# Designing a minibinder for the YodL-like protein

The target is the YodL-like protein from Tissierella praeacuta.

Target sequence: MQFMKNEESLKNVRIWQLKADSDFSMRFISFDEFEKQFGQPDKNSDEVIYDGSLPTNNLDAIYEICNSNHPNSYKGHSLSMSDVVEMYDENGSEFHYVDRFGFKEIGFETQEQTQAFDMKM

Starting binder: NLFEEKFRIFDKIEEIVDKSTKEKLEKLIKIFLEFQEKLKGFDYKERSHEIEIIEMFISKAYRKLRKIKKKQ

A model of the two together, with the target as the first chain:
């Protein structure tokens, strides 16, 4: 077995977009502008509009696919600024906020995770 | 590239919003919210770009209206 095979396996992709009832001014802004006005992104404000496999782990390629050739189960607007791309497998999740140019890795914590963190302080 | 193409569309929509009066923005927001609701009945894959443009306009329009209200 080659040394690097498992480390290069395709991850699953989950795409989060702000809920229909969310504040519209939260949408389509840079991470810095979002953080300044609203604080950290919170899963409670978002919903999953895609959860599946794509033929790449490259975030730029995922952005292009979700703008040019959407997968069949895609249930939202084209991937754009303020969306969150989750790359995940059995080892956990990485969350990437779609920023103005490129992506910003974020924690994307739930209310319950935030409460547990505060109790440690 | 695709990020730059979207930024150009983003800028054009912002220009339209900035030229609009408060009353025009309120009217257009209502119209675009109706379009958004009607598009929920269609295959999102086929309408993803239209949905994005509608939501982008609504977002920028609300941001402009908040600025106008803060000056009152």

All structures and outcomes here are computed, with each effect judged at a predicted interface rather than measured.

1. S48E/R66K gives a predicted loss against the starting binder, which remains the parent (the best design so far). Both swaps sit in binder helix 3. In the parent, Ser48 nestles against target His70, His77 and Ser78 and hydrogen-bonds to the Gly76 backbone, while binder Arg66 forms a salt bridge with target Asp23 and a hydrogen bond with Ser25. The new design has no reliable placement on the target, and the effects of the swaps cannot be separated.

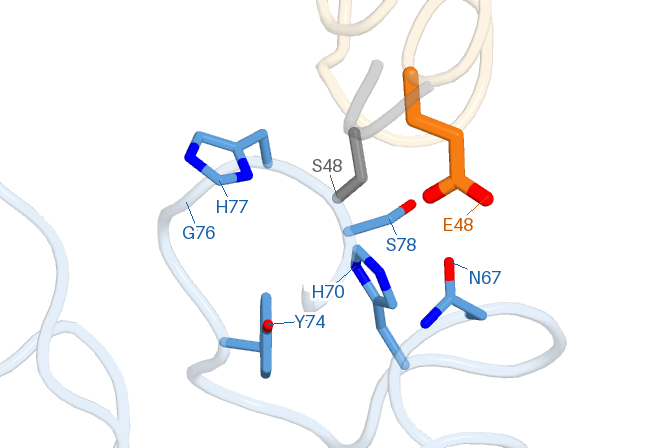
S48E near target His70, Gly76, His77 and Ser78, with the old side chain gray, the new one orange and target residues blue. Each close-up shows one of several predicted models, with close polar atoms joined by dashes; the description keeps to bonds found in a majority of the models.

2. S59A/Y62L brings a predicted gain and becomes the parent. In helix 3, Ser59 hydrogen-bonds to the backbone of target Phe24 and Arg27, whereas Ala59 simply rests against Arg27. Binder Tyr62 lies against target Phe24, which Leu62 only grazes. Nearby, binder Glu55 gains contact with Phe24, and binder Arg63 adds a hydrogen bond to the target Phe28 backbone. Smaller side chains may let the helix settle more favorably, though neither swap is tested alone.

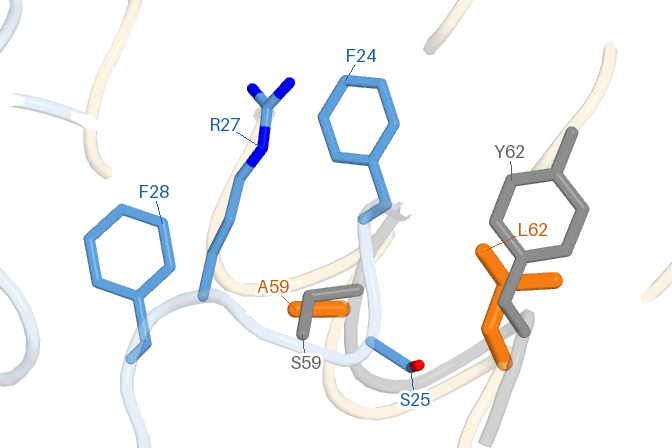
S59A/Y62L beside target Phe24, Ser25, Arg27 and Phe28.

3. With E52N/E55Y, the result is a predicted loss. In the parent's helix 3, Glu52 hydrogen-bonds to target Ser80 and touches Phe28 and His77, while Glu55 pairs with target Arg27 beside Phe24 and Phe28. The swaps remove both negative charges, which plausibly costs polar anchoring, but the modelled complex is too uncertain to show new contacts.

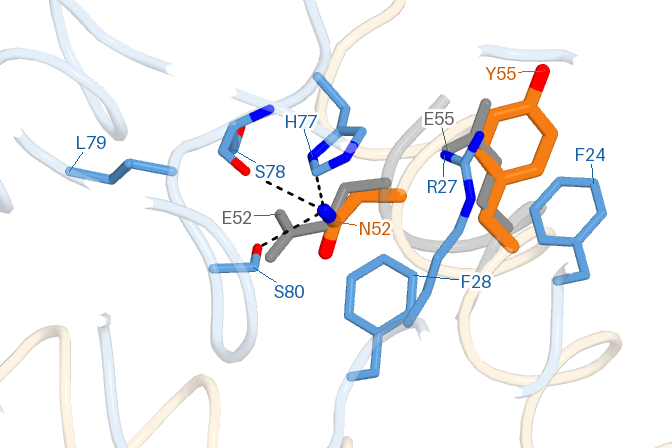
E52N/E55Y among target Phe24, Arg27, Phe28, His77 and Ser80.

4. K6Y/S48Y produces a large predicted loss. Lys6, in binder helix 1, donates hydrogen bonds to target Asn67, Ser80 and the Leu79 backbone, a network that tyrosine is poorly equipped to reproduce. Binder Ser48 sits close against a target loop, where a rigid ring may not fit. Either swap could be responsible, and no dependable binding arrangement emerges.

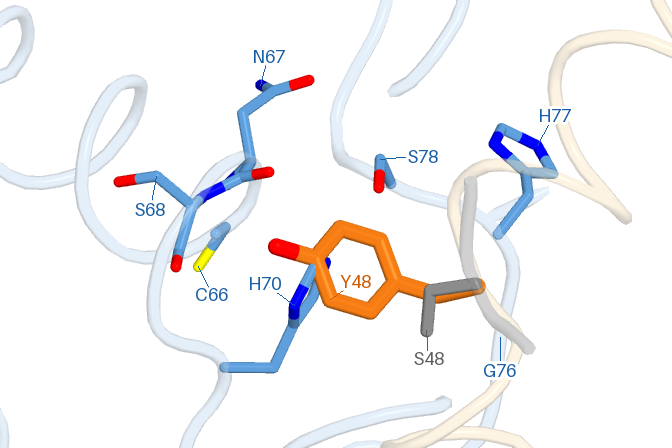
S48Y near target His70, Gly76, His77 and Ser78, with the variant laid onto the parent's pose.

5. E52K on its own is a predicted loss. Binder Lys52 keeps the contact with target Phe28 and the hydrogen bond to Ser80, and adds bonds to Asn67 and the Leu79 backbone. However, it leaves target His77, and binder Lys45 loses its bond to the target His70 backbone. The new lysine shares its hydrogen-bond partners with binder Lys6, so crowding of positive charges may outweigh the added bonds.

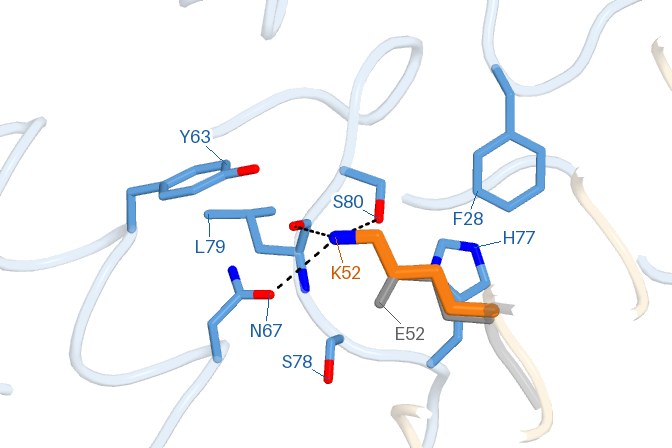
E52K with target Phe28, Asn67, His77, Leu79 and Ser80.

6. F3L/I58L comes out as a predicted loss. In helix 1, Phe3 lies against target Tyr63, Gly102 and Phe103, whereas Leu3 meets Tyr63, Glu64 and Asn67. Binder Leu2, Lys6 and Phe7 each lose a contact, although binder Glu14 gains a salt bridge with target Arg100. In helix 3, Leu58 touches target Phe24 just as isoleucine does. The pattern suggests a displaced helix 1, without isolating either swap.

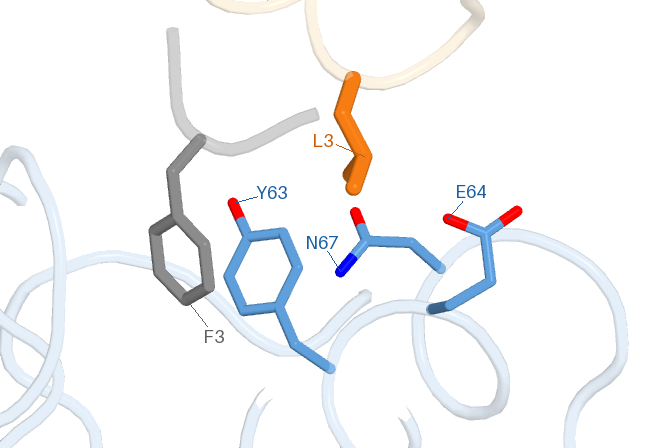
F3L beside target Tyr63, Glu64 and Asn67, with the old binder laid onto the new pose.

7. For I51V/E52D, a loss is predicted. Both swaps shorten helix 3 side chains while preserving their chemistry. Ile51 leans on target His77, but Val51 finds no consistent partner. Asp52 only brushes the target and lacks the parent's hydrogen bond to target Ser80. Binder Phe3, Lys6 and Ser48 also shed contacts. Reduced reach is a likely explanation.

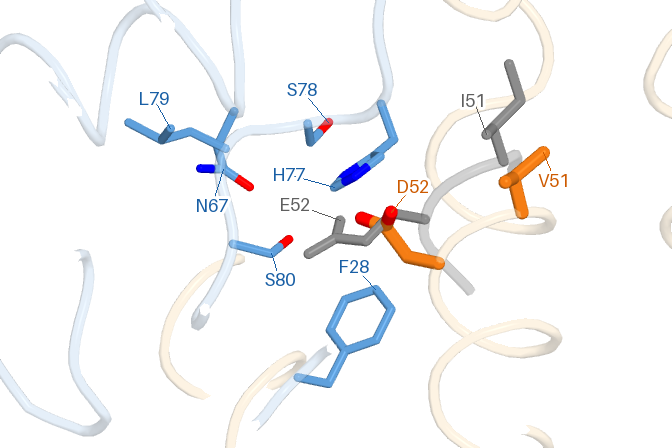
I51V/E52D near target Phe28, His77, Ser78 and Ser80.

8. I58E/R63N leads to a predicted loss. The parent's Ile58 offers a hydrophobic surface to target Phe24, and its Arg63, further along helix 3, hydrogen-bonds to the backbone of target Ser25, Arg27 and Phe28. Glutamate would put a charge beside the ring, and asparagine is probably too short to span that backbone. Both ideas remain inferences, since this design cannot be positioned with confidence.

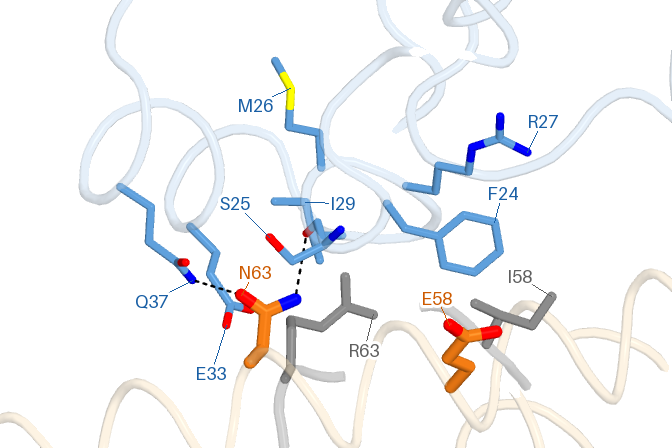
I58E/R63N alongside target Phe24, Ser25, Arg27 and Ile29.

9. F3Y/F7R/S48I/E52A results in a large predicted loss. The swaps alter both contacting helices at once. In the parent, Phe3 and Phe7 cover target Tyr63 and the stretch from Arg100 to Phe103, while binder Ser48 and Glu52 hydrogen-bond to target Gly76 and Ser80. Isoleucine and alanine side chains cannot make such bonds. With no trustworthy model of the complex, the design says little about any single swap.

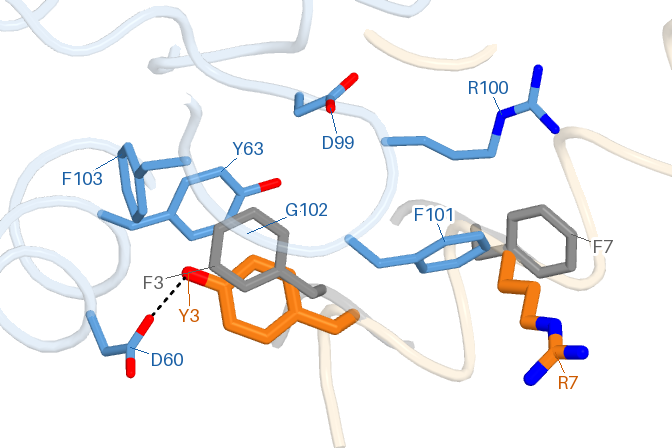
F3Y/F7R near target Tyr63, Arg100, Phe101 and Phe103.

10. L2F/F3E/E55M/I58N also shows a large predicted loss. Binder Leu2, which touches target Tyr63, Glu64 and Asn67, becomes bulkier. The hydrophobic binder residues Phe3 and Ile58 turn polar where they face target aromatic rings, and Met55 cannot keep the salt bridge to target Arg27. Any of these could contribute, but the binder's placement is too doubtful to tell.

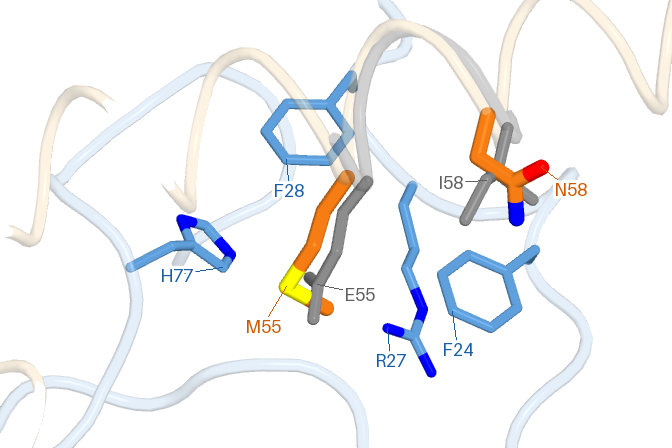
E55M/I58N by target Phe24, Arg27 and Phe28, with the variant laid onto the parent's pose.

11. For M56K/R63Q, the predicted loss is large. In the parent's helix 3, Met56 rests on target Phe28, and Arg63 grips the adjoining target backbone. Lysine brings charge to a hydrophobic contact, while glutamine is shorter than arginine and has fewer hydrogen-bond donors. Together they may undo the hold on this loop, though no reliable pose is available to check.

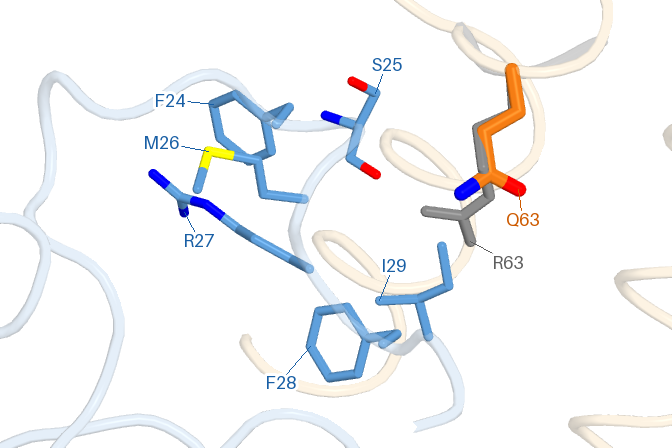
R63Q near target Ser25, Arg27, Phe28 and Ile29, with the variant laid onto the parent's pose.

12. E52D alone registers a predicted loss. Binder Asp52 hydrogen-bonds to target Ser78 instead of Ser80 and gives up the packing against Phe28 and His77. Binder Phe3, Tyr44 and Ser48 lose contacts, while Leu2, Phe10 and Glu14 gain some. Because the charge is unchanged, glutamate's extra length appears to matter here.

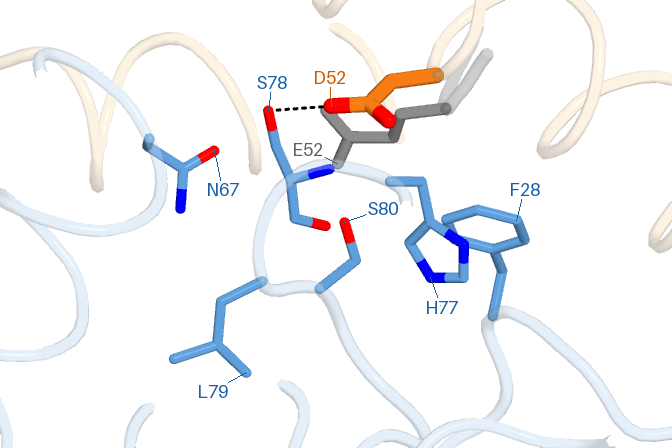
E52D among target Phe28, His77, Ser78 and Ser80.

13. F7R yields a predicted gain and is carried forward. Like phenylalanine, Arg7 in helix 1 lies along target Arg100 and Phe101, but it also hydrogen-bonds to the Arg100 backbone. That bond seems to outweigh the cost of bringing two positive charges together. The same swap appears in design 9, showing how a combined loss can conceal a useful change.

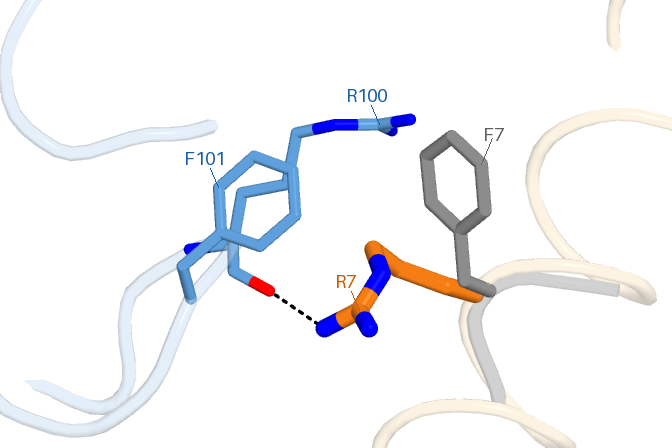
F7R against target Arg100 and Phe101.

14. L33Y/E52K takes a large predicted loss against the new parent. Position 33, in binder helix 2, only skims target Phe24 as either residue. Lys52 keeps target Phe28 and Ser80 but again leaves His77, and binder Arg7 loses its bond to the target Arg100 backbone. The direction agrees with design 5, while the greater size could reflect Tyr33 or the changed parent.

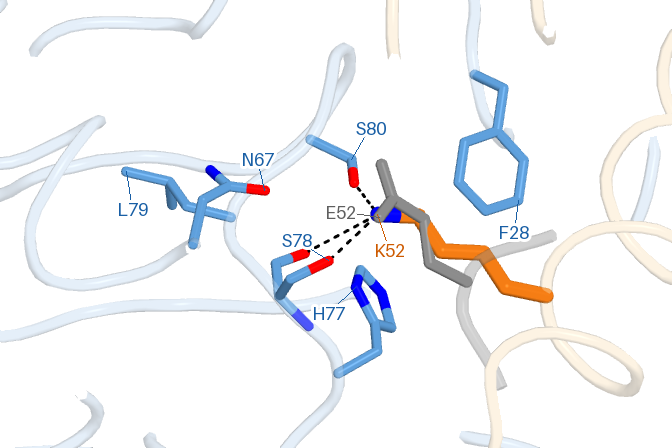
E52K beside target Phe28, His77 and Ser80.

15. F3M/Y44S/S48E/E55D delivers a predicted gain, and all four swaps pass into the parent. Met3 preserves the contacts with target Tyr63, Gly102 and Phe103, perhaps through a flexible reach that leucine lacks. In the binder loop, Ser44 gives up tyrosine's contacts with target Lys75 and Gly76. Glu48 trades serine's contacts for hydrogen bonds to the side chain and backbone of target Ser78, and Asp55 retains target Phe24, Phe28 and the Arg27 salt bridge. Elsewhere, binder Glu14 pairs with target Arg100 and binder Arg66 meets target Phe38, while binder Leu2 and Lys6 lose some packing. No swap earns individual credit, but S48E, part of the loss in design 1, is at least tolerated here.

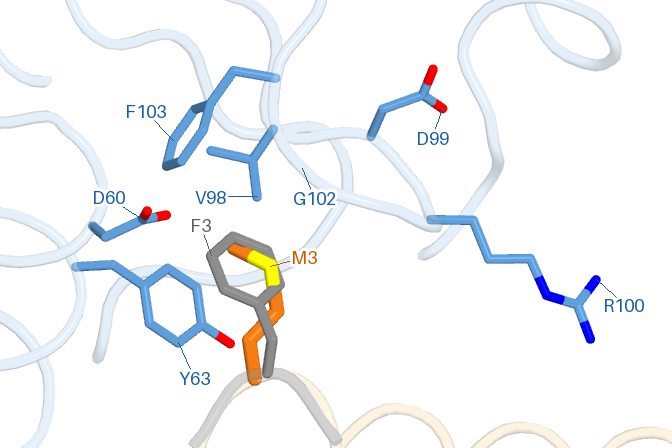
F3M with target Tyr63, Gly102 and Phe103.

16. S20L/A61G is a predicted gain, and both swaps are kept. Position 20 lies in a binder loop and position 61 in helix 3, and neither makes lasting contact with the target before or after. Binder Leu62 and Arg66 lose their packing against target Phe24 and Phe38, respectively. The contacts do not explain this gain.

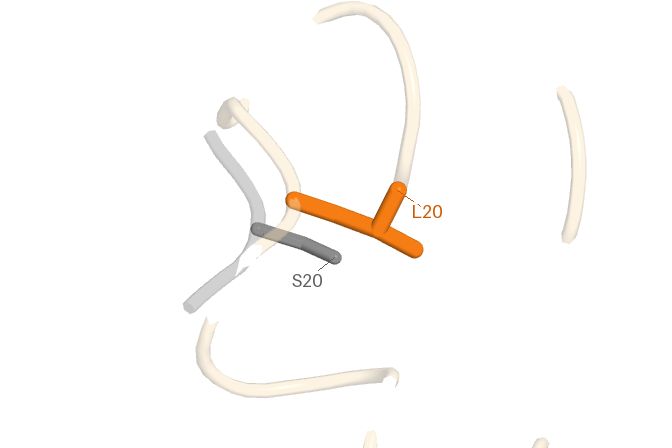
S20L in the binder, with no target residue close enough to be drawn.

Design 16 is the best overall, a large predicted gain over the start with a confidently modelled interface. It carries F3M/F7R/S20L/Y44S/S48E/E55D/S59A/A61G/Y62L.

Final binder: NLMEEKRRIFDKIEEIVDKLTKEKLEKLIKIFLEFQEKLKGFDSKEREHEIEIIDMFIAKGLRKLRKIKKKQ

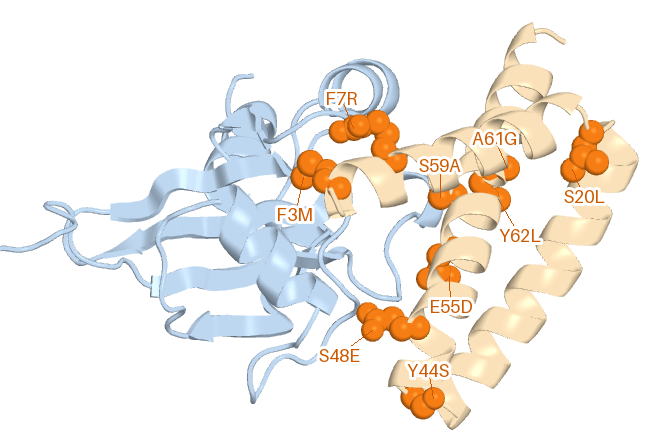
The whole final complex, with the target pale blue, the binder pale orange and side chains that differ from the start as orange spheres.

The predictions favor a binder that engages this target through helices 1 and 3. On helix 1, they favor methionine or phenylalanine at position 3, reaching target Tyr63, Gly102 and Phe103, with hydrophobic support from binder Leu2 and Phe10. Lysine at position 6 supplies hydrogen bonds to target Asn67, Leu79 and Ser80. Arginine is preferred over phenylalanine at position 7, where it bonds to the backbone of target Arg100 while binder Asp11 and Glu14 pair with that residue's charge.

On helix 3, the clearest preference is glutamate at position 52, spanning target Phe28 and Ser80. Position 48 accepts serine or glutamate near target Ser78, and position 55 accepts either acidic residue opposite target Arg27. Hydrophobic Met56 and Ile58, with a small Ala59, cover target Phe28 and Phe24. Binder Arg63 holds the target backbone at Ser25, Arg27 and Phe28, and binder Arg66 pairs with target Asp23.

The predictions argue most directly against shortening binder Glu52 or reversing its charge. With less certainty, because the swaps come in combinations, they also disfavor charge at the hydrophobic positions 3, 56 and 58, tyrosine or isoleucine at 48, losing the acid at 55, and replacing Lys6 or Arg63.